# Reading a nanobody interface: a RelE/ParE family toxin

The target was a type II toxin-antitoxin system RelE/ParE family toxin from Cyanobacteriota, and the binder was a 116-residue nanobody. All structures and effects described here were computed, not measured.

Target sequence: MNYELEIKAEALADLEGLTQVVRDRIATKINWLAENFEYITPQPLTGNLTFLYKLRVGDYRVLYSFSTEKKIITVHQIGHRRDIYRA

Starting design: QVQLVESGGGLVQPRGSLRLSCAASGFTISNYQVSWYRQAPGKEREMVSTIYTRSGRTNYSDSVKGRFTISRDNAKNTVYLHMNSLKPEDTAVYYCNAFPIFTGPWGQGTQVTVSS

Predicted structure:
């Protein structure tokens, strides 16, 4: 069963700051994540952010959380690997 | 070919109402998160309202809560923004998107003008 996607307003704004090519690559990978999440081992974000997971898209990272009960993936932040950490 | 088209904008008096439409073709709109944004001259684009997929949950910015309602008509493959009690500060170009199938660039939008 596919997971539903949620994207927070802040993450949508992050996408606006990227080129169309990069936005498309990231959007494609996020959709793939949702379609295949049942078979994926989520990769936790290292450091102080224990409730977030990362999806790698080239030099970019998508920070997300998920609910297995509700079958929802929530995208919180998108950015270049150099810039993505909030803590 | 996938497409989203905004429509329904116009000139309206204060405290009036409008219904905006975000019509989808080439895909099933209920499978995607659909958001309305607006941009007034000289201001940044801001989120107005979102309708999420499976649950149909809705979200509103503080500036429009209680006045605007987002809804989805699956038979017409369309998301609506019902705008009531309109104020001059609601004047903007309104845009919709459907994540993740549309991430930009933004379409032409639909102009809403509330006369003062």
């Amino acid at each position: 069963m596919n997971y539903e996607l949620e994207i927070k307003a802040e993450a949508l704004a992050d996408l606006e700051g990227l080129t169309q090519v990069v936005r498309d690559r990231i959007a494609t990978k996020i959709n793939w994540l949702a379609e295949n999440f049942e078979y994926i081992t989520p990769q936790p974000l290292t450091g102080n952010l224990t409730f977030l997971y990362k999806l790698r898209v080239g030099d970019y990272r998508v920070l997300y959380s998920f609910s297995t009960e509700k079958k929802i993936i929530t995208v919180h932040q998108i950015g270049h690997r150099r810039d993505i950490y909030r803590a | 070919q996938v497409q989203l088209v905004e429509s329904g904008g116009g000139l309206v008096q204060p405290r009036g109402s409008l219904r905006l439409s975000c019509a989808a073709s080439g895909f099933t709109i209920s499978n995607y998160q659909v958001s309305w944004y607006r941009q007034a001259p000289g201001k940044e684009r801001e989120m107005v309202s979102t309708i999420y997929t499976r649950s149909g949950r809705t979200n509103y910015s503080d500036s429009v809560k209680g006045r605007f309602t987002i809804s989805r008509d699956n038979a017409k493959n369309t998301v609506y923004l019902h705008m009531n009690s309109l104020k001059p500060e609601d004047t903007a170009v309104y845009y919709c998107n459907a994540f993740p199938i549309f991430t930009g660039p933004w379409g032409q939008g639909t102009q809403v003008t509330v006369s003062s």

Residues are numbered sequentially along each chain, not by an antibody scheme. The starting nanobody straddled a strand and a helical surface. In CDR2, Tyr52 lay against the target's Glu6, and Arg54 made a backbone hydrogen bond to Glu4. In CDR3, Phe99 nestled among the target's Ile7, Leu15 and Ile30, with Pro100 and Thr103 on the helices. Framework residues Tyr37 and Trp106 met the target's Leu12 and Glu16.

Each variant was compared with its parent, the best design up to that point.

## 1. Y52F and P100S

With Y52F and P100S included, the binder was predicted to underperform the parent. Tyr52 had rested on the target's Glu6 and Pro100 on the target's Asn31. The variant lost a hydroxyl and proline's backbone restraint, but no reliable pose emerged, and neither mutation could be singled out.

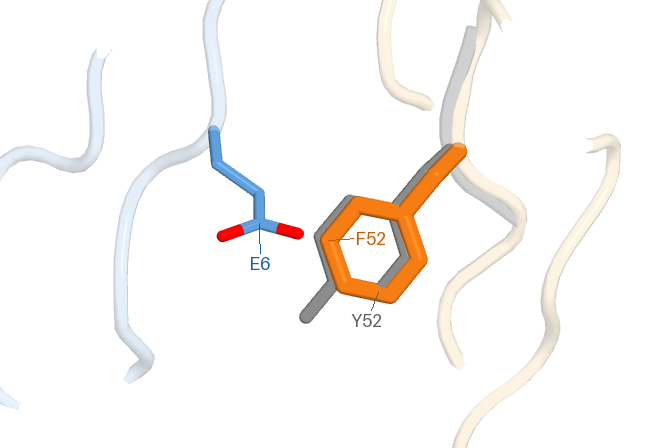
Y52F overlaid on the parent's pose near the target's Glu6, with the old side chain gray, the new one orange and target residues blue. Throughout, dashed lines are the polar contacts of just the one model drawn; the description keeps to bonds found in a majority of the models.

## 2. R54Y

Predicted binding strength for the R54Y variant was lower than for the parent. Arg54 had packed against the target's Glu4 and bonded to it through the backbone. Tyrosine could in principle do both, but its placement was too uncertain to explain the decline.

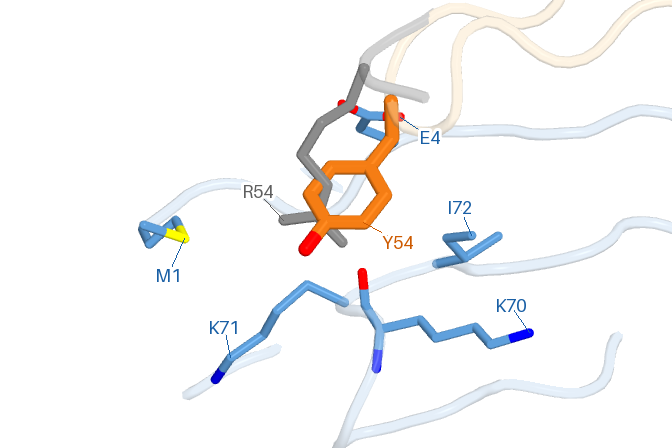
R54Y overlaid on the parent's pose, with the target's Glu4, Lys70 and Ile72.

## 3. P100E

Next came P100E, which was modelled to bind more weakly than the parent. The complex had no dependable pose. Glutamate replaced a rigid ring beside the target's Asn31 with a flexible, charged chain, which may have loosened CDR3.

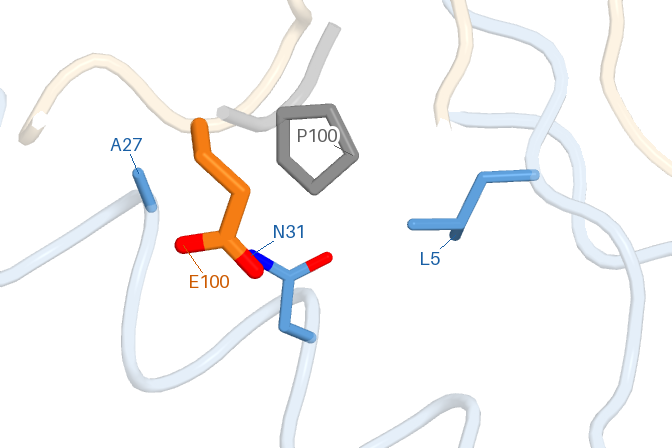
P100E with the target's Leu5, Ala27 and Asn31.

## 4. S35A and F99I

Carrying S35A and F99I, the binder was expected to fall short of the parent. Ser35 had made no consistent contact, whereas Phe99 had touched the target's Ile7, Leu15 and Ile30. Losing the ring was a plausible cause, though the paired mutations and an uncertain pose left this open.

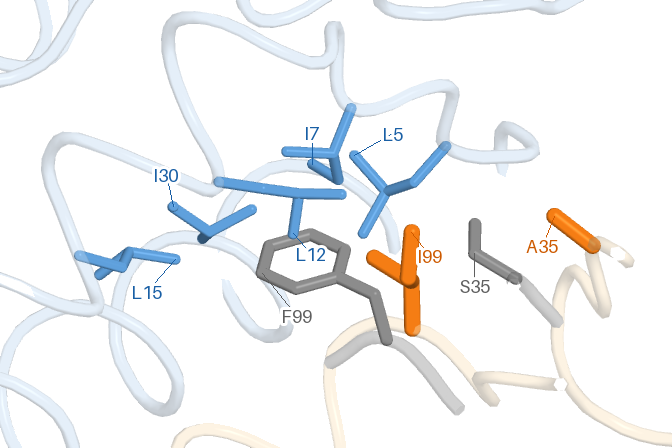
F99I and S35A with the target's Ile7, Leu12, Leu15 and Ile30.

## 5. R54S and T103W

Computed affinity for the R54S and T103W variant was below the parent's. One mutation shortened the side chain beside the target's Glu4. The other put a bulky ring where threonine had packed on the target's Leu15 and Arg23. No trustworthy pose was found, and the two effects could not be separated.

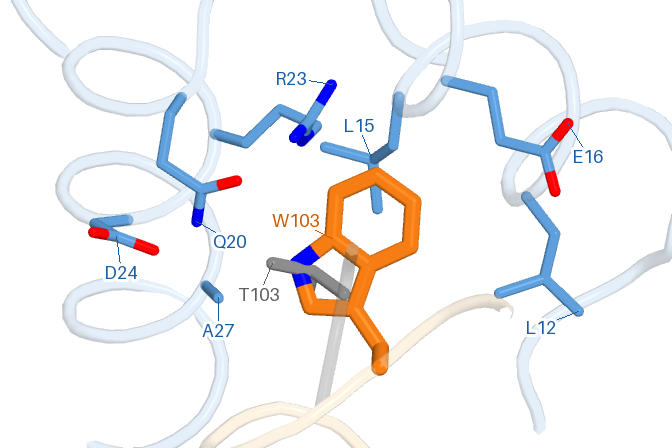
T103W with the target's Leu15, Gln20 and Arg23.

## 6. Q33H and F99A

The pair Q33H and F99A gave weaker predicted binding than the parent. Gln33 had only grazed the target's strand from Leu5 to Ile7. Alanine at 99 removed a large hydrophobic surface, a likely cost, but the pose was unresolved and histidine may also have contributed.

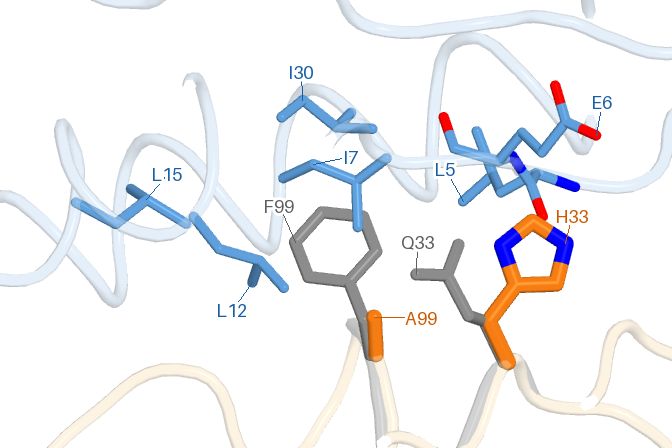
Q33H and F99A overlaid on the parent's pose, with the target's Leu5, Glu6, Ile7 and Ile30.

## 7. S35R

With S35R in place, the binder was predicted to trail the parent. Ser35 had no steady partner to lose, so the long, charged arginine may simply have been hard to accommodate. No credible pose was available to check this, and the starting design remained the parent.

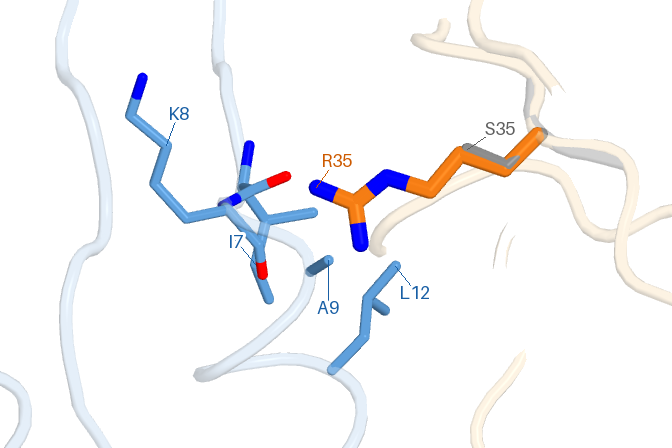
S35R overlaid on the parent's pose, with the target's Ile7, Lys8, Ala9 and Leu12.

## 8. Y52L

Predicted binding strength for the Y52L variant was far higher than for the parent. Tyrosine had packed only on the target's Glu6, while leucine reached Glu4, Glu6 and Ile72. The binder's Gln33 and Phe99 also gained contact with Glu6, and Arg54 bonded to the backbone of the target's Asn2.

A glutamate has a nonpolar stretch beneath its charged tip, so a strand bearing glutamates can still receive leucine. The smaller side chain probably let CDR2 settle more snugly. Y52L was carried forward.

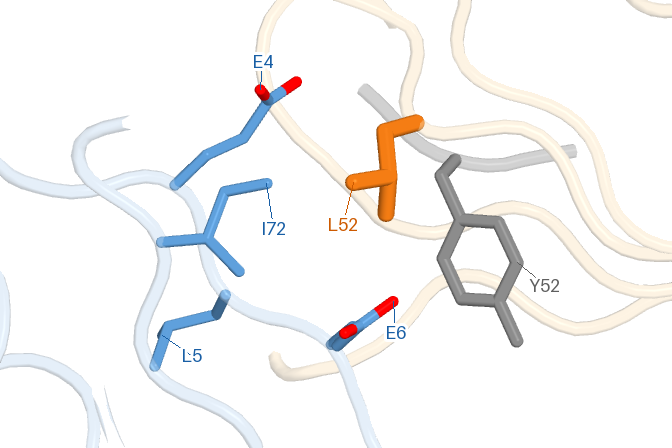
Y52L with the target's Glu4, Leu5, Glu6 and Ile72.

## 9. G104F

G104F was evaluated next and was modelled to bind more strongly than the parent. Glycine had merely brushed the target's Gln20 and Arg23, whereas phenylalanine lay across Leu12, Leu15, Glu16 and Arg23. Covering these helical leucines apparently outweighed the loss of contact between the binder's Thr103 and Arg23. This variant became the parent.

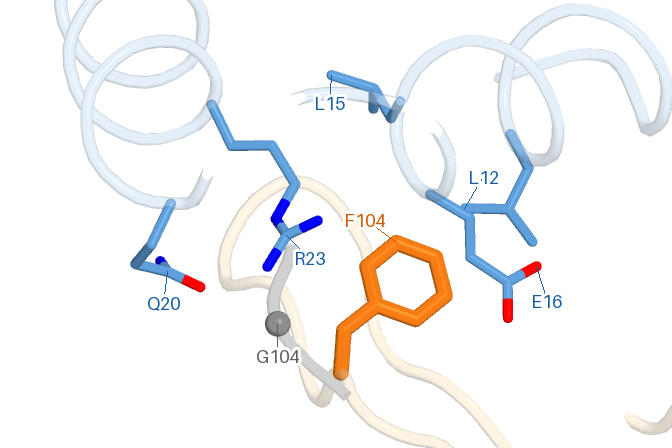
G104F with the target's Leu12, Leu15, Glu16 and Arg23.

## 10. L52Y

With L52Y restoring tyrosine, the binder was predicted to fall far behind the parent. Position 52 kept the target's Glu4 but traded Ile72 for Leu5. The binder's Gln33 and Tyr37 gained hydrogen bonds to the target's backbone, while Arg45 lost its salt bridge to Glu16 and Arg54 its bond to Asn2. The ring seemed to disturb the fit well beyond its own site.

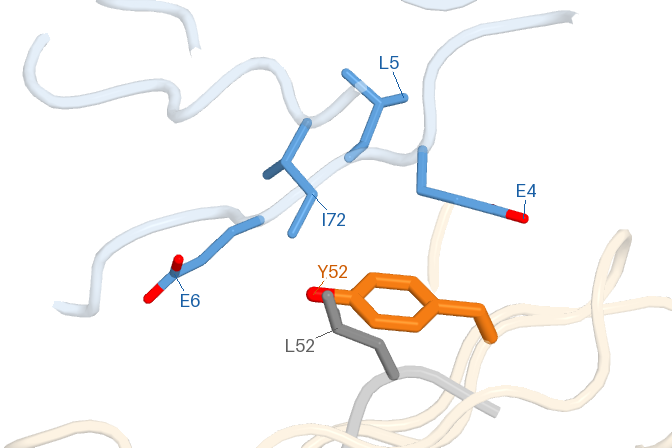
L52Y with the target's Glu4, Leu5, Glu6 and Ile72.

## 11. I29L and I101L

Computed affinity for the I29L and I101L variant was above the parent's. Position 29 made no steady contact before or after. Ile101 had made none either, but Leu101 packed on the target's Ala27 and Asn31, and Pro100 rejoined it at that asparagine. The binder's own Asn31 bonded to the backbone of the target's Tyr3, while Tyr37 left Ala9.

Leucine branches farther from the backbone than isoleucine, which may have helped it reach the helix, although an indirect effect of I29L could not be excluded. Both mutations were kept.

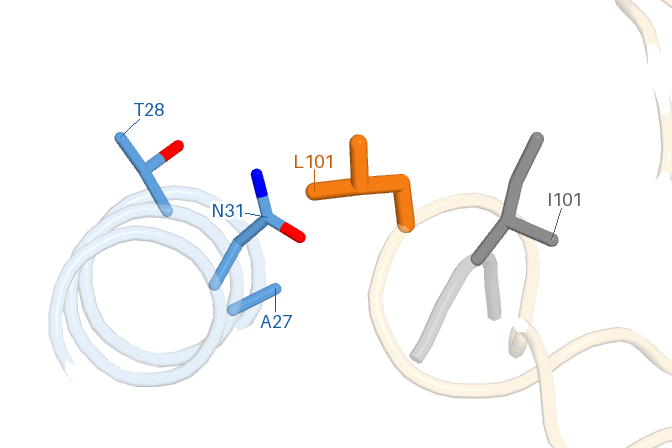
I101L with the target's Ala27, Thr28 and Asn31.

## 12. R54F

The R54F binder was predicted to bind about as strongly as the parent. Phenylalanine gave up arginine's contacts with the target's Asn2 but retained the packing and backbone bond at Glu4. A positive charge therefore seemed dispensable in this parent. The mutation was not adopted.

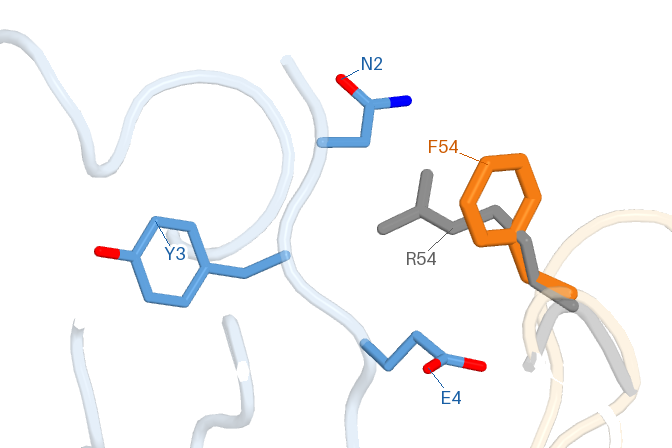
R54F with the target's Asn2, Tyr3 and Glu4.

## 13. S55A and F104W

With S55A and F104W together, the binder was expected to underperform the parent. Tryptophan kept phenylalanine's helical partners and added a hydrogen bond to the target's Glu16. Alanine kept the backbone bond to the target's Glu4 but lacked serine's side-chain bond. Elsewhere, Arg54 gained a salt bridge to Glu4, while the binder's Asn31 and Arg57 lost Tyr3 and Ile72 respectively. The missing hydroxyl may have mattered, but neither mutation was tested alone.

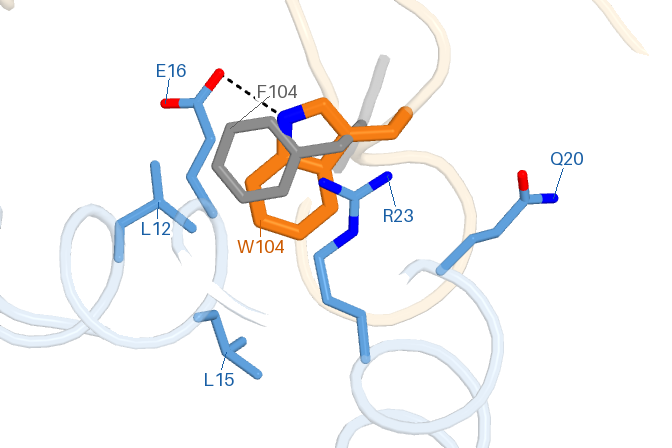
F104W with the target's Leu12, Leu15, Glu16 and Arg23.

## 14. F99L

Predicted binding strength for the F99L variant was far lower than for the parent. Phenylalanine had spanned the target's Leu5, Glu6, Ile7, Ile30 and Val75, while leucine reached only Ile7 and Leu12. The binder's Leu52 also lost Ile72, and Leu101 lost Ala27. Hydrophobicity alone appeared insufficient: the site seemed to need the ring's breadth, consistent with the earlier variants containing isoleucine or alanine here.

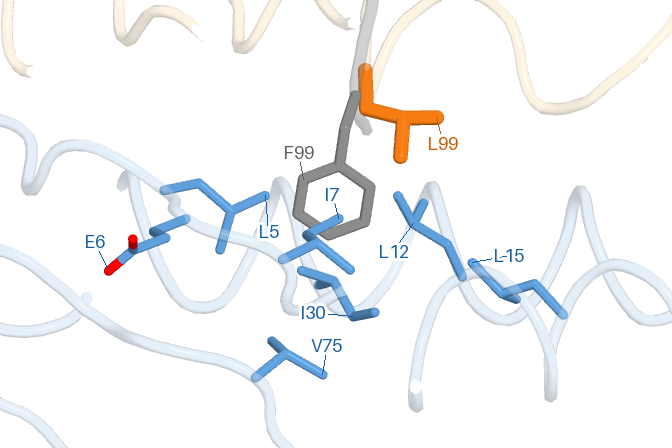
F99L with the target's Leu5, Ile7, Leu12, Ile30 and Val75.

## 15. R54I

R54I was modelled to bind far more weakly than the parent. Isoleucine kept the target's Glu4 and lost Asn2, just as phenylalanine had, so its own contacts did not explain the drop. The cause may have lain nearby: the binder's Leu52 and Arg57 both left Ile72, and its Asn31 lost the bond to Tyr3. A new salt bridge from Arg57 to the target's Glu6 apparently did not compensate.

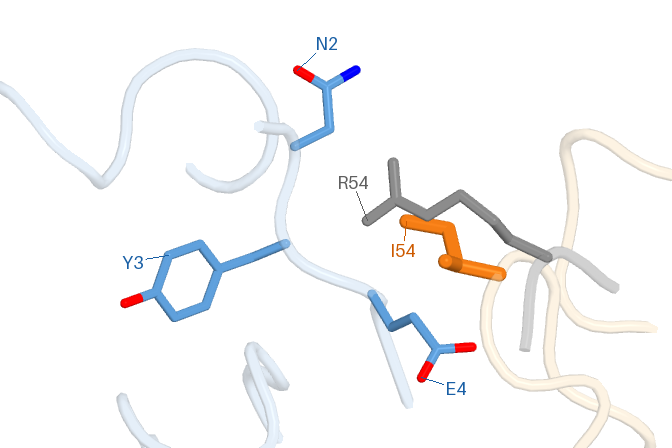
R54I with the target's Asn2, Tyr3 and Glu4.

## 16. L52Y

With L52Y introduced into the current parent, the binder was predicted to do far worse. Tyrosine again exchanged the target's Ile72 for Leu5, and this time the pose shifted. The binder's Gln33 moved its hydrogen bond from the backbone of Ile7 to that of Leu5, and the bond to the target's Tyr3 disappeared. Leucine's predicted advantage thus held across different parents.

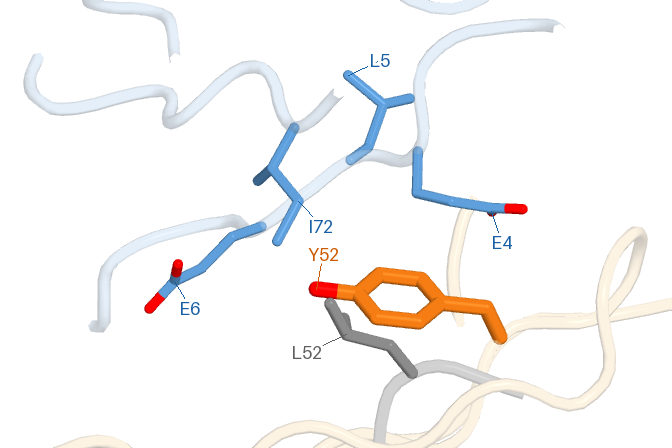
L52Y in this parent, with the target's Glu4, Leu5, Glu6 and Ile72.

## What the target wanted

The best design was variant 11, carrying I29L, Y52L, I101L and G104F. It had a confidently modelled interface and far stronger predicted binding than the start.

Final design: QVQLVESGGGLVQPRGSLRLSCAASGFTLSNYQVSWYRQAPGKEREMVSTILTRSGRTNYSDSVKGRFTISRDNAKNTVYLHMNSLKPEDTAVYYCNAFPLFTFPWGQGTQVTVSS

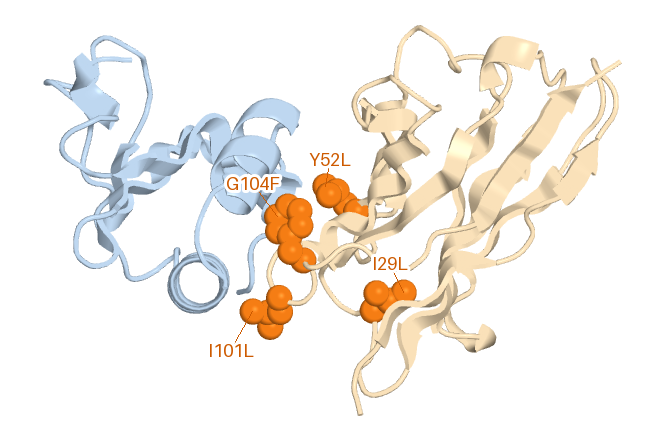
The final complex, with the target pale blue, the binder pale orange and side chains differing from the start as orange spheres.

The predictions favored well-fitted hydrophobic side chains at three binder positions: leucine at 52 against the target's Glu4 and Ile72, phenylalanine at 99 between the strands and Ile30, and phenylalanine at 104 over Leu12 and Leu15. Leucine at 101, beside the target's Ala27, was favored in combination with Leu29. Around this core, the binder's Asn31, Gln33, Arg54 and Ser55 hydrogen-bonded along the target's N-terminal segment, and Arg45 paired with Glu16. Position 54 accepted arginine or phenylalanine.

The predictions argued most strongly against tyrosine at 52, leucine at 99 and isoleucine at 54. Arginine at 35, tyrosine at 54 and glutamate at 100 were also disfavored, though only in the starting design and without reliable poses. New hydrogen bonds or salt bridges did not rescue variants that lost the packing on the target's Ile72.